Refining a minibinder against a bacterial sulfotransferase

The target was a bacterial sulfotransferase, or possibly one domain of it. The binding site ran across several helices and strands, with nonpolar side chains set among polar ones and stretches of exposed backbone.

Target sequence: MKNKCVFIIGPESSGSKLIAKVCSHALGISDFKAWDGGAWNDSGTHKVCHRSLPYGKNPKFPDVSSWIKEHEEEYDLYFILTTRDITISHLSRYQRWRKPFSQSATESQTAKNIMLEVMHGDIPYFIWSYESFMFLGADYLQNLYQFLGVESDFMPELRDANAGKVRKRKFGLF

Starting binder: QFEFFDEDGNFDEEVFEEFLKELKSIVRKIQKTKDRKKDKELQRELFELVWDFDEQGRGYPYLR

Computed backbone of the complex, before any changes:
Amino acid sequence: MKNKCVFIIGPESSGSKLIAKVCSHALGISDFKAWDGGAWNDSGTHKVCHRSLPYGKNPKFPDVSSWIKEHEEEYDLYFILTTRDITISHLSRYQRWRKPFSQSATESQTAKNIMLEVMHGDIPYFIWSYESFMFLGADYLQNLYQFLGVESDFMPELRDANAGKVRKRKFGLF
Amino acid sequence: QFEFFDEDGNFDEEVFEEFLKELKSIVRKIQKTKDRKKDKELQRELFELVWDFDEQGRGYPYLR
């Protein structure tokens, strides 16, 4: 029985880092050391890889076919495809890196195409929706654990990062 | 397919509730299935539901 290798990919600023940490914890990887190419703790254990779409300062997109070929002999492969409201994602990229909205739009279309390629392939995949987690909580997270074939009650701290990207409703100011 | 805001920019709670019903239905079906092929189909349905559901940038209720 081969160990699992889980690829988390999704548009830049779609919450993919959080999910990589959640998957690492659920798979018994206690030290998540690298965000730019993946994280793992020891040889002979499960592996979690992570790439935003795009990644790096000279933005690149991962070659999914090469990832598959590199890992398929040693691991059983799984994808997690992250999504988040695209407008909030683009605003986050602007606020964090001053990325122009037009560039973000082009990159997000490329990200969608890569995710569609994965979905058309034969590797199992799970769709992780940032907003769906906020709306459905633990029930949705249990779907992720079921997909990974693990039993876990780990619940990451819920923070509504989208609230910081919209015009603040003055709940106390109405 | 789901437009959460009307022409005046007001949040339409009825449209959002229908979206949540569909979302919950898909999530529940995923929980119940043990067939990898059926799971893959449901994951694709989830993607189509949540990706780019408002091409005019009026997506989830937190956008304004």

The 64-residue binder met this site mainly with two helices and a closing loop. Below, residues numbered up to 64 belong to the binder, and higher numbers to the target. All structures and changes in binding were predicted, and none was measured. Each design was made from the best so far, the working design, and compared with it.

1. The first design changed Gln31 to Leu in the first helix and Gln43 to Arg in the second. Gln31 had hydrogen-bonded to the target's Asn143, while Gln43 lay against Tyr125 and Phe126 and bonded to the backbone of Ile127. Computed binding went down. Both bonds disappeared, and a new one from Arg43 to the Tyr125 backbone apparently did not compensate.

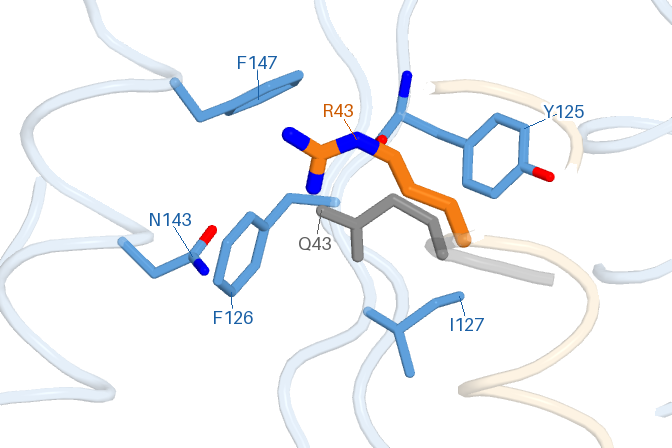
Gln43 to Arg near Tyr125, Phe126 and Ile127, with the old side chain gray, the new one orange and target residues blue. Here and below, any dashes link polar atoms that lie close in one sampled model; the discussion ignores those that don't recur across predictions.

2. Next came Val27 to Ile and Tyr60 to Phe. Val27 had rested on Leu136 and Tyr140, and Tyr60, in the loop, on Asp85, Glu131 and Phe135. The score was essentially unchanged. Both replacements kept those contacts, suggesting that the tyrosine hydroxyl was dispensable. The mutations were not retained.

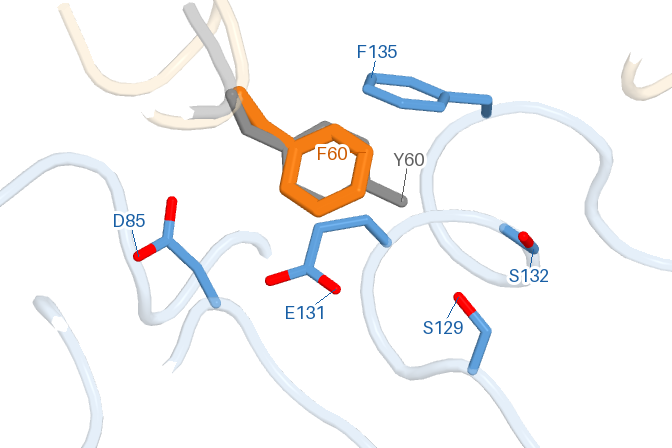
Tyr60 to Phe beside the target's Asp85, Glu131 and Phe135.

3. Gln43 to Met and Tyr60 to Leu replaced the Ile127 bonding partner and the ring against Phe135. This design was predicted to bind more weakly. Met43 packed against the strand but made no hydrogen bond, and Leu60 only grazed Asp85. Either loss could have been responsible.

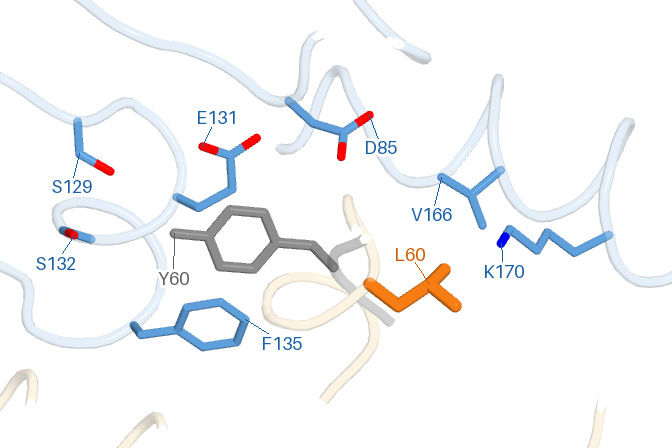
Tyr60 to Leu, with the target's Asp85, Glu131 and Phe135.

4. In the second helix, Arg36 to Ile accompanied Phe47 to Trp. Arg36 had only brushed the target, whereas Phe47 sat among Thr83, Lys112, Met119 and Ile127. Computed binding held about level. Ile36 reached Phe126, Gln146 and Phe147, and Trp47 added Met115 and Leu116, yet the extra contact brought no evident gain. The starting binder remained the working design.

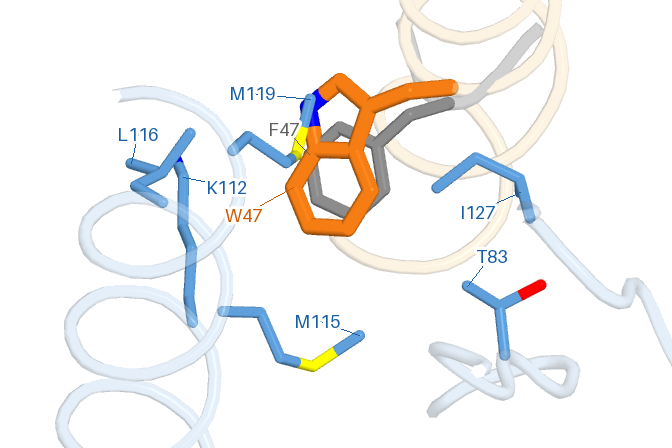
Phe47 to Trp among the target's Lys112, Met115, Leu116, Met119 and Ile127.

5. The same helix received Lys40 to Arg and Phe53 to Tyr. Lys40 had lain along Tyr125 and bonded to the Gly121 backbone, while Phe53 scarcely reached Asp85. The pair was superior by the score and entered the working design. Arg40 bonded to the backbones of Met119, Gly121 and Ile123, as suits a guanidinium group that can serve several carbonyls at once. Tyr53 settled against Glu131 and Phe135, so either mutation may have helped.

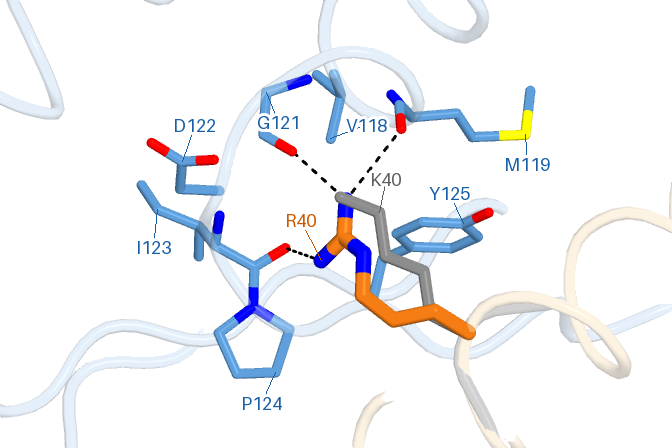
Lys40 to Arg beside the target's Met119, Gly121, Ile123 and Tyr125.

6. Asp39 to Trp and Glu55 to Trp altered two second-helix residues that had only skimmed Tyr125 and Ile86, respectively. Computed binding fell. Trp39 met Tyr125, Phe126 and Phe147, but Trp55 found no lasting partner. Backbone hydrogen bonds from Ile30 and Arg40 were lost, so the added bulk may have unsettled the existing fit.

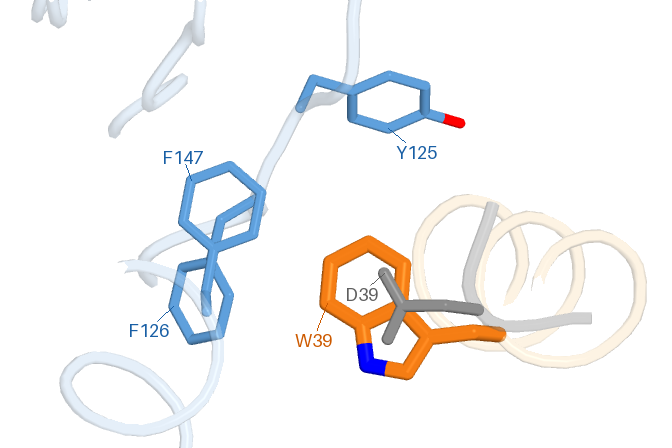
Asp39 to Trp near the target's Tyr125, Phe126 and Phe147.

7. Val27 to Tyr was combined with Gln31 to Leu. Val27 had occupied the patch at Leu136 and Tyr140, and Gln31 now held Gln146 through its own backbone. The design was predicted to bind far more weakly. Tyr27 gained hydrogen bonds to Ser132 and Tyr140, and Leu31 touched Asn143, so the contacts did not explain the drop. A ring may have been too large where valine and isoleucine fitted.

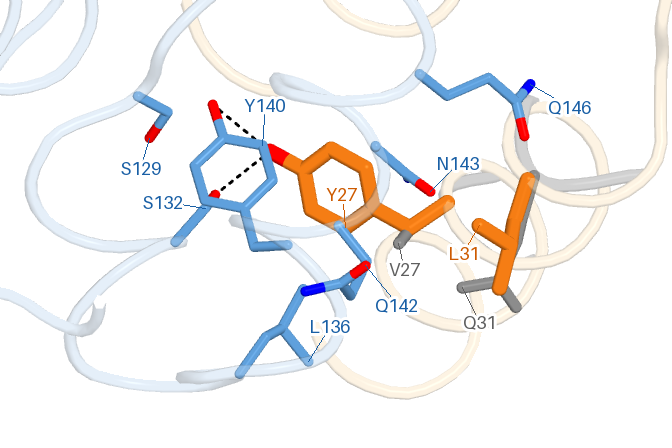
Val27 to Tyr and Gln31 to Leu, with the target's Ser132, Leu136, Tyr140 and Asn143.

8. Ile30 to Asn stood alone, at a first-helix position that had packed against Asn143 and made a backbone bond to Gln146. It proved inferior by the score. Asn30 kept both contacts, although Tyr53 lost its hold on Glu131 and Phe135. Isoleucine probably served better through its nonpolar surface or greater tendency to form helix.

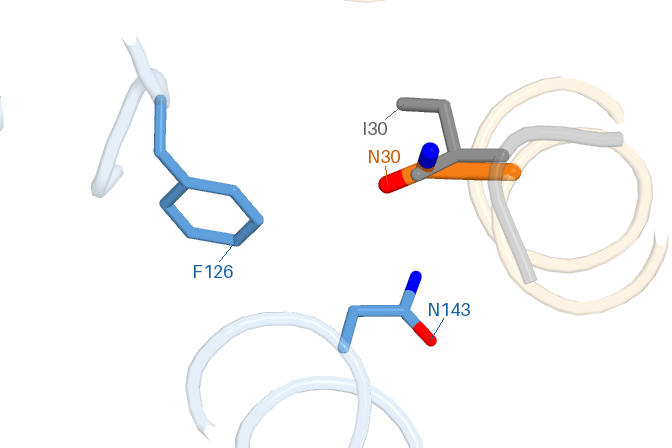
Ile30 to Asn near the target's Phe126 and Asn143.

9. Arg40 to Phe and Phe47 to Met replaced the arginine bonded to the target's backbone and the ring beside Met119 and Ile127. Predicted binding hardly moved, and neither mutation was kept. Phe40 lay on Ile123, Pro124 and Tyr125, while Met47 preserved much of the earlier packing. Broad aromatic contact perhaps substituted for the lost hydrogen bonds.

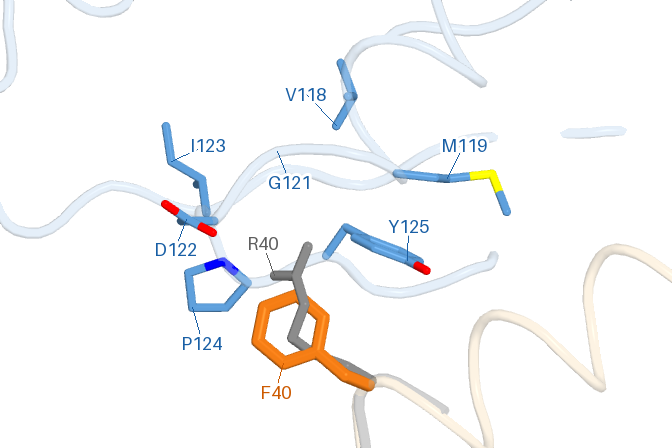
Arg40 to Phe, with the target's Ile123, Pro124 and Tyr125.

10. Then came Gln43 to Tyr and Arg44 to Tyr. Gln43 still bonded to Ile127, and Arg44 lightly touched Leu116, Met119 and Tyr125. Computed binding went down. The new rings reached Phe147 and Met119, respectively, but the Ile127 bond was gone. All three replacements of Gln43 shared that loss, which suggested it mattered, though none was tested alone.

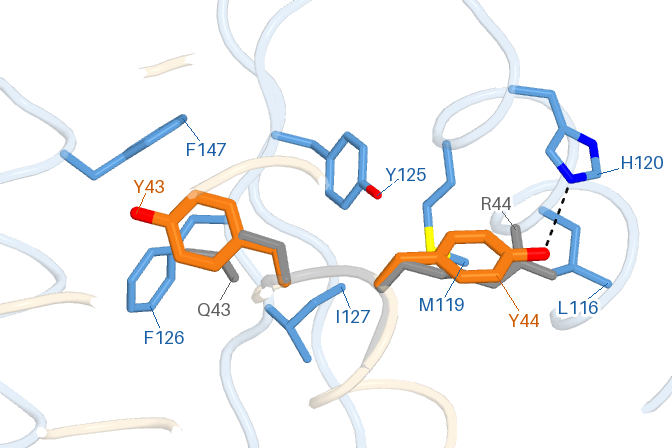
Gln43 to Tyr and Arg44 to Tyr near the target's Met119, Tyr125, Phe126 and Phe147.

11. Arg40 to Val was a single mutation of the residue bonded to Met119, Gly121 and Ile123. The binder was predicted to hold more weakly. Val40 touched only Tyr125, and was presumably too short to provide either arginine's bonds or phenylalanine's broad packing.

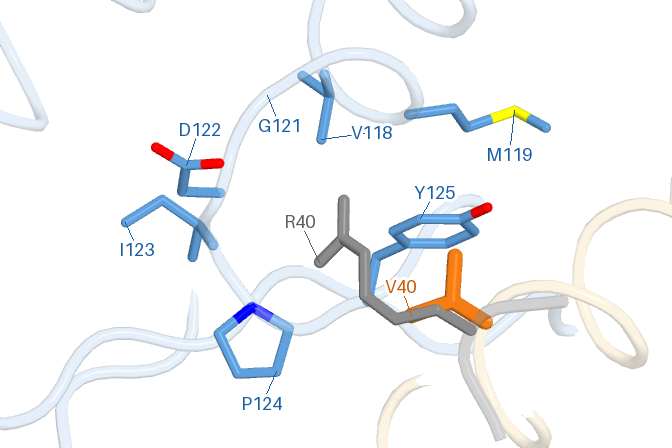
Arg40 to Val beside the target's Met119, Gly121, Ile123 and Tyr125.

12. Leu20 to Met and Leu46 to Val changed one leucine in each helix, the first against Phe135 and the second against Ile127. By the score, this design was far inferior. Both positions kept their partners, but Tyr53 left Glu131 and Phe135, and Asp54 lost a bond to the Arg84 backbone. The leucines may have helped set the helices in place.

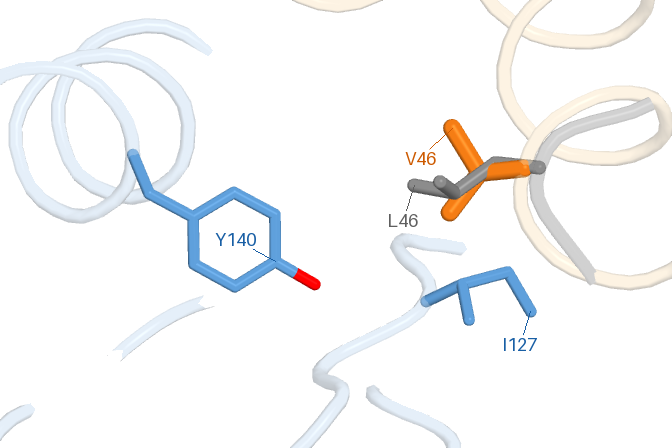
Leu46 to Val near the target's Ile127 and Tyr140.

13. Asp8 to Asn was paired with Gln31 to Arg. Asp8, in a loop, had no persistent target contact, and Gln31 had its backbone bond to Gln146. Computed binding went up, and both mutations joined the working design. Arg31 stretched along Gln142 and Asn143 and added a side-chain bond to Gln146. That long polar side chain was the likelier cause, although Asn8, still without a partner, also removed a negative charge.

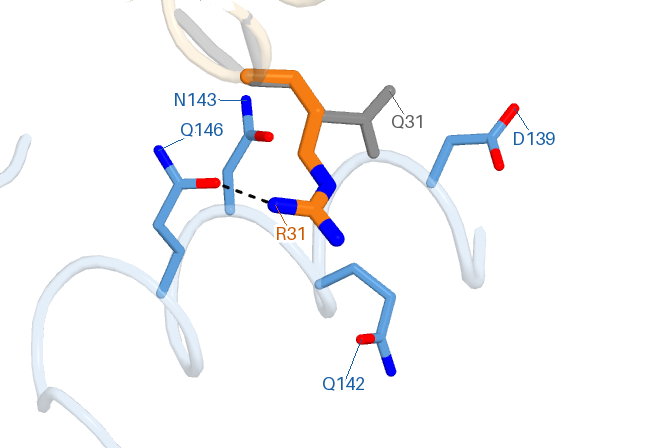
Gln31 to Arg, with the target's Gln142, Asn143 and Gln146.

14. Arg31 to Gln, a reversal at the Gln146 contact, came with Val50 to Asn, where valine had rested on Ser129. The result was inferior by the score. Asn50 bonded to Thr83 and Ile86, but the binder shifted, and Leu23 lost Ser132 and Leu136. A polar group seeking partners may have drawn the binder out of position, though the arginine was lost too.

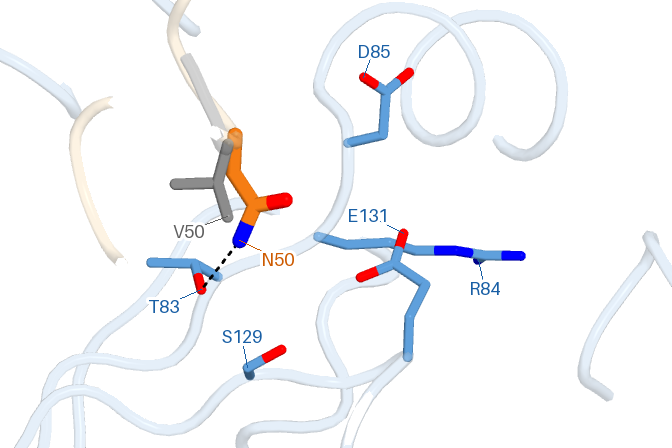
Val50 to Asn near the target's Thr83, Asp85 and Ser129, with the old binder laid onto the new pose.

15. Gly57 to Met changed a second-helix residue that had just grazed Asp85. The design was predicted to bind more tightly and became the working design. Met57 itself made hardly any contact, but Phe19 gained Phe135, and Tyr62 gained Arg84 and Asp85. The effect was probably indirect, perhaps through a steadier helix that repositioned the following loop.

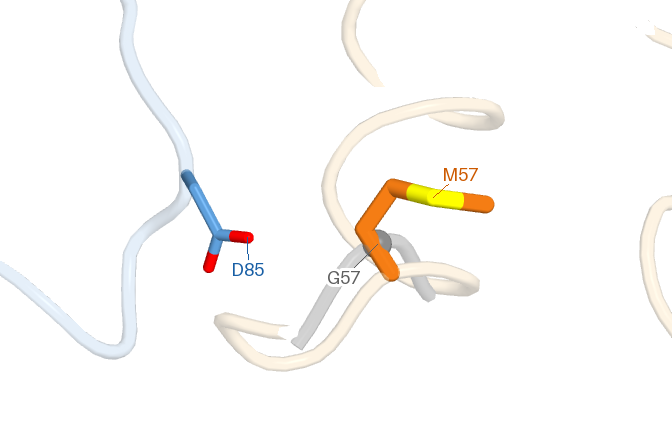
Gly57 to Met near the target's Asp85.

16. Phe16 to Tyr and Met57 to Trp altered a first-helix ring on Phe135 and the methionine near Asp85. Computed binding fell sharply. Tyr16 stayed on Phe135, but Trp57 had no stable partner, and Tyr53, Asp54 and Tyr62 each lost a contact. Either a hydroxyl in a nonpolar cluster or the bulky indole could have disturbed the fit.

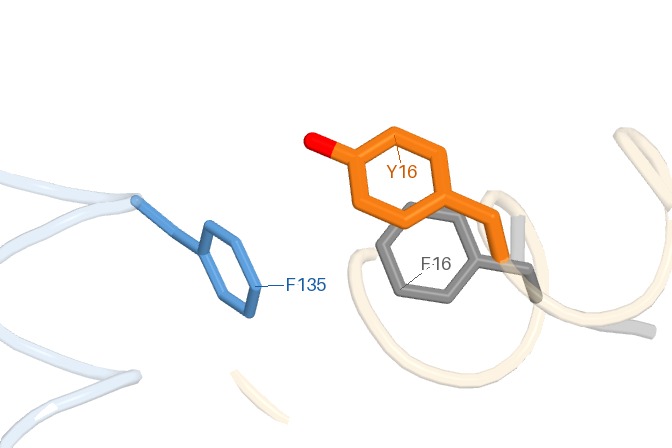
Phe16 to Tyr beside the target's Phe135.

The best overall was design 15, carrying Asp8 to Asn, Gln31 to Arg, Lys40 to Arg, Phe53 to Tyr and Gly57 to Met. It was far superior to the starting binder by the score, and its interface was modelled with confidence.

Final binder: QFEFFDENGNFDEEVFEEFLKELKSIVRKIRKTKDRKKDRELQRELFELVWDYDEQMRGYPYLR

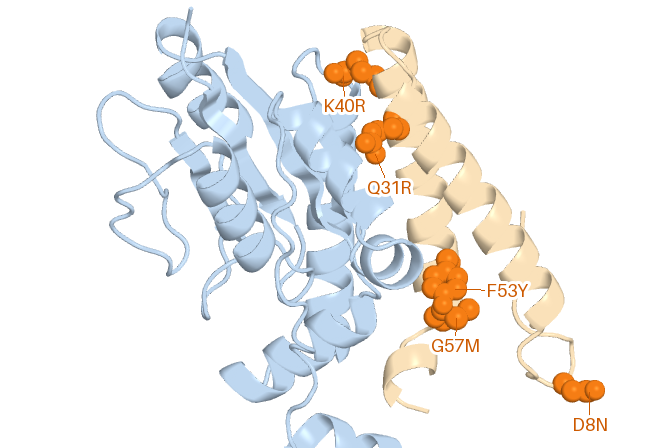
The final complex, with the target pale blue, the binder pale orange and side chains that differ from the start as orange spheres.

The predictions favored a nonpolar center: Phe16, Phe19, Leu20 and the ring of Tyr53 around the target's Phe135, Leu23 and a compact residue at 27 against Leu136, and Leu46 on Ile127. Ile30 and Val50 were best left nonpolar. Position 47 appeared to accept several large hydrophobic side chains, next to Trp51 against Lys112 and Met115.

Around that center, they favored long polar side chains: Arg31 by Gln142, Asn143 and Gln146, Gln43 reaching the Ile127 backbone, and Arg40 at the backbone from Met119 to Ile123, where phenylalanine was a possible alternative. Methionine was preferred to glycine at 57. The clearest things to avoid were a short side chain at 40 and asparagine at 30. Paired mutations also cautioned against leucine at 31 or 60, tyrosine at 16 or 27, replacing Leu20 or Leu46, and adding tryptophans with no target surface to rest on.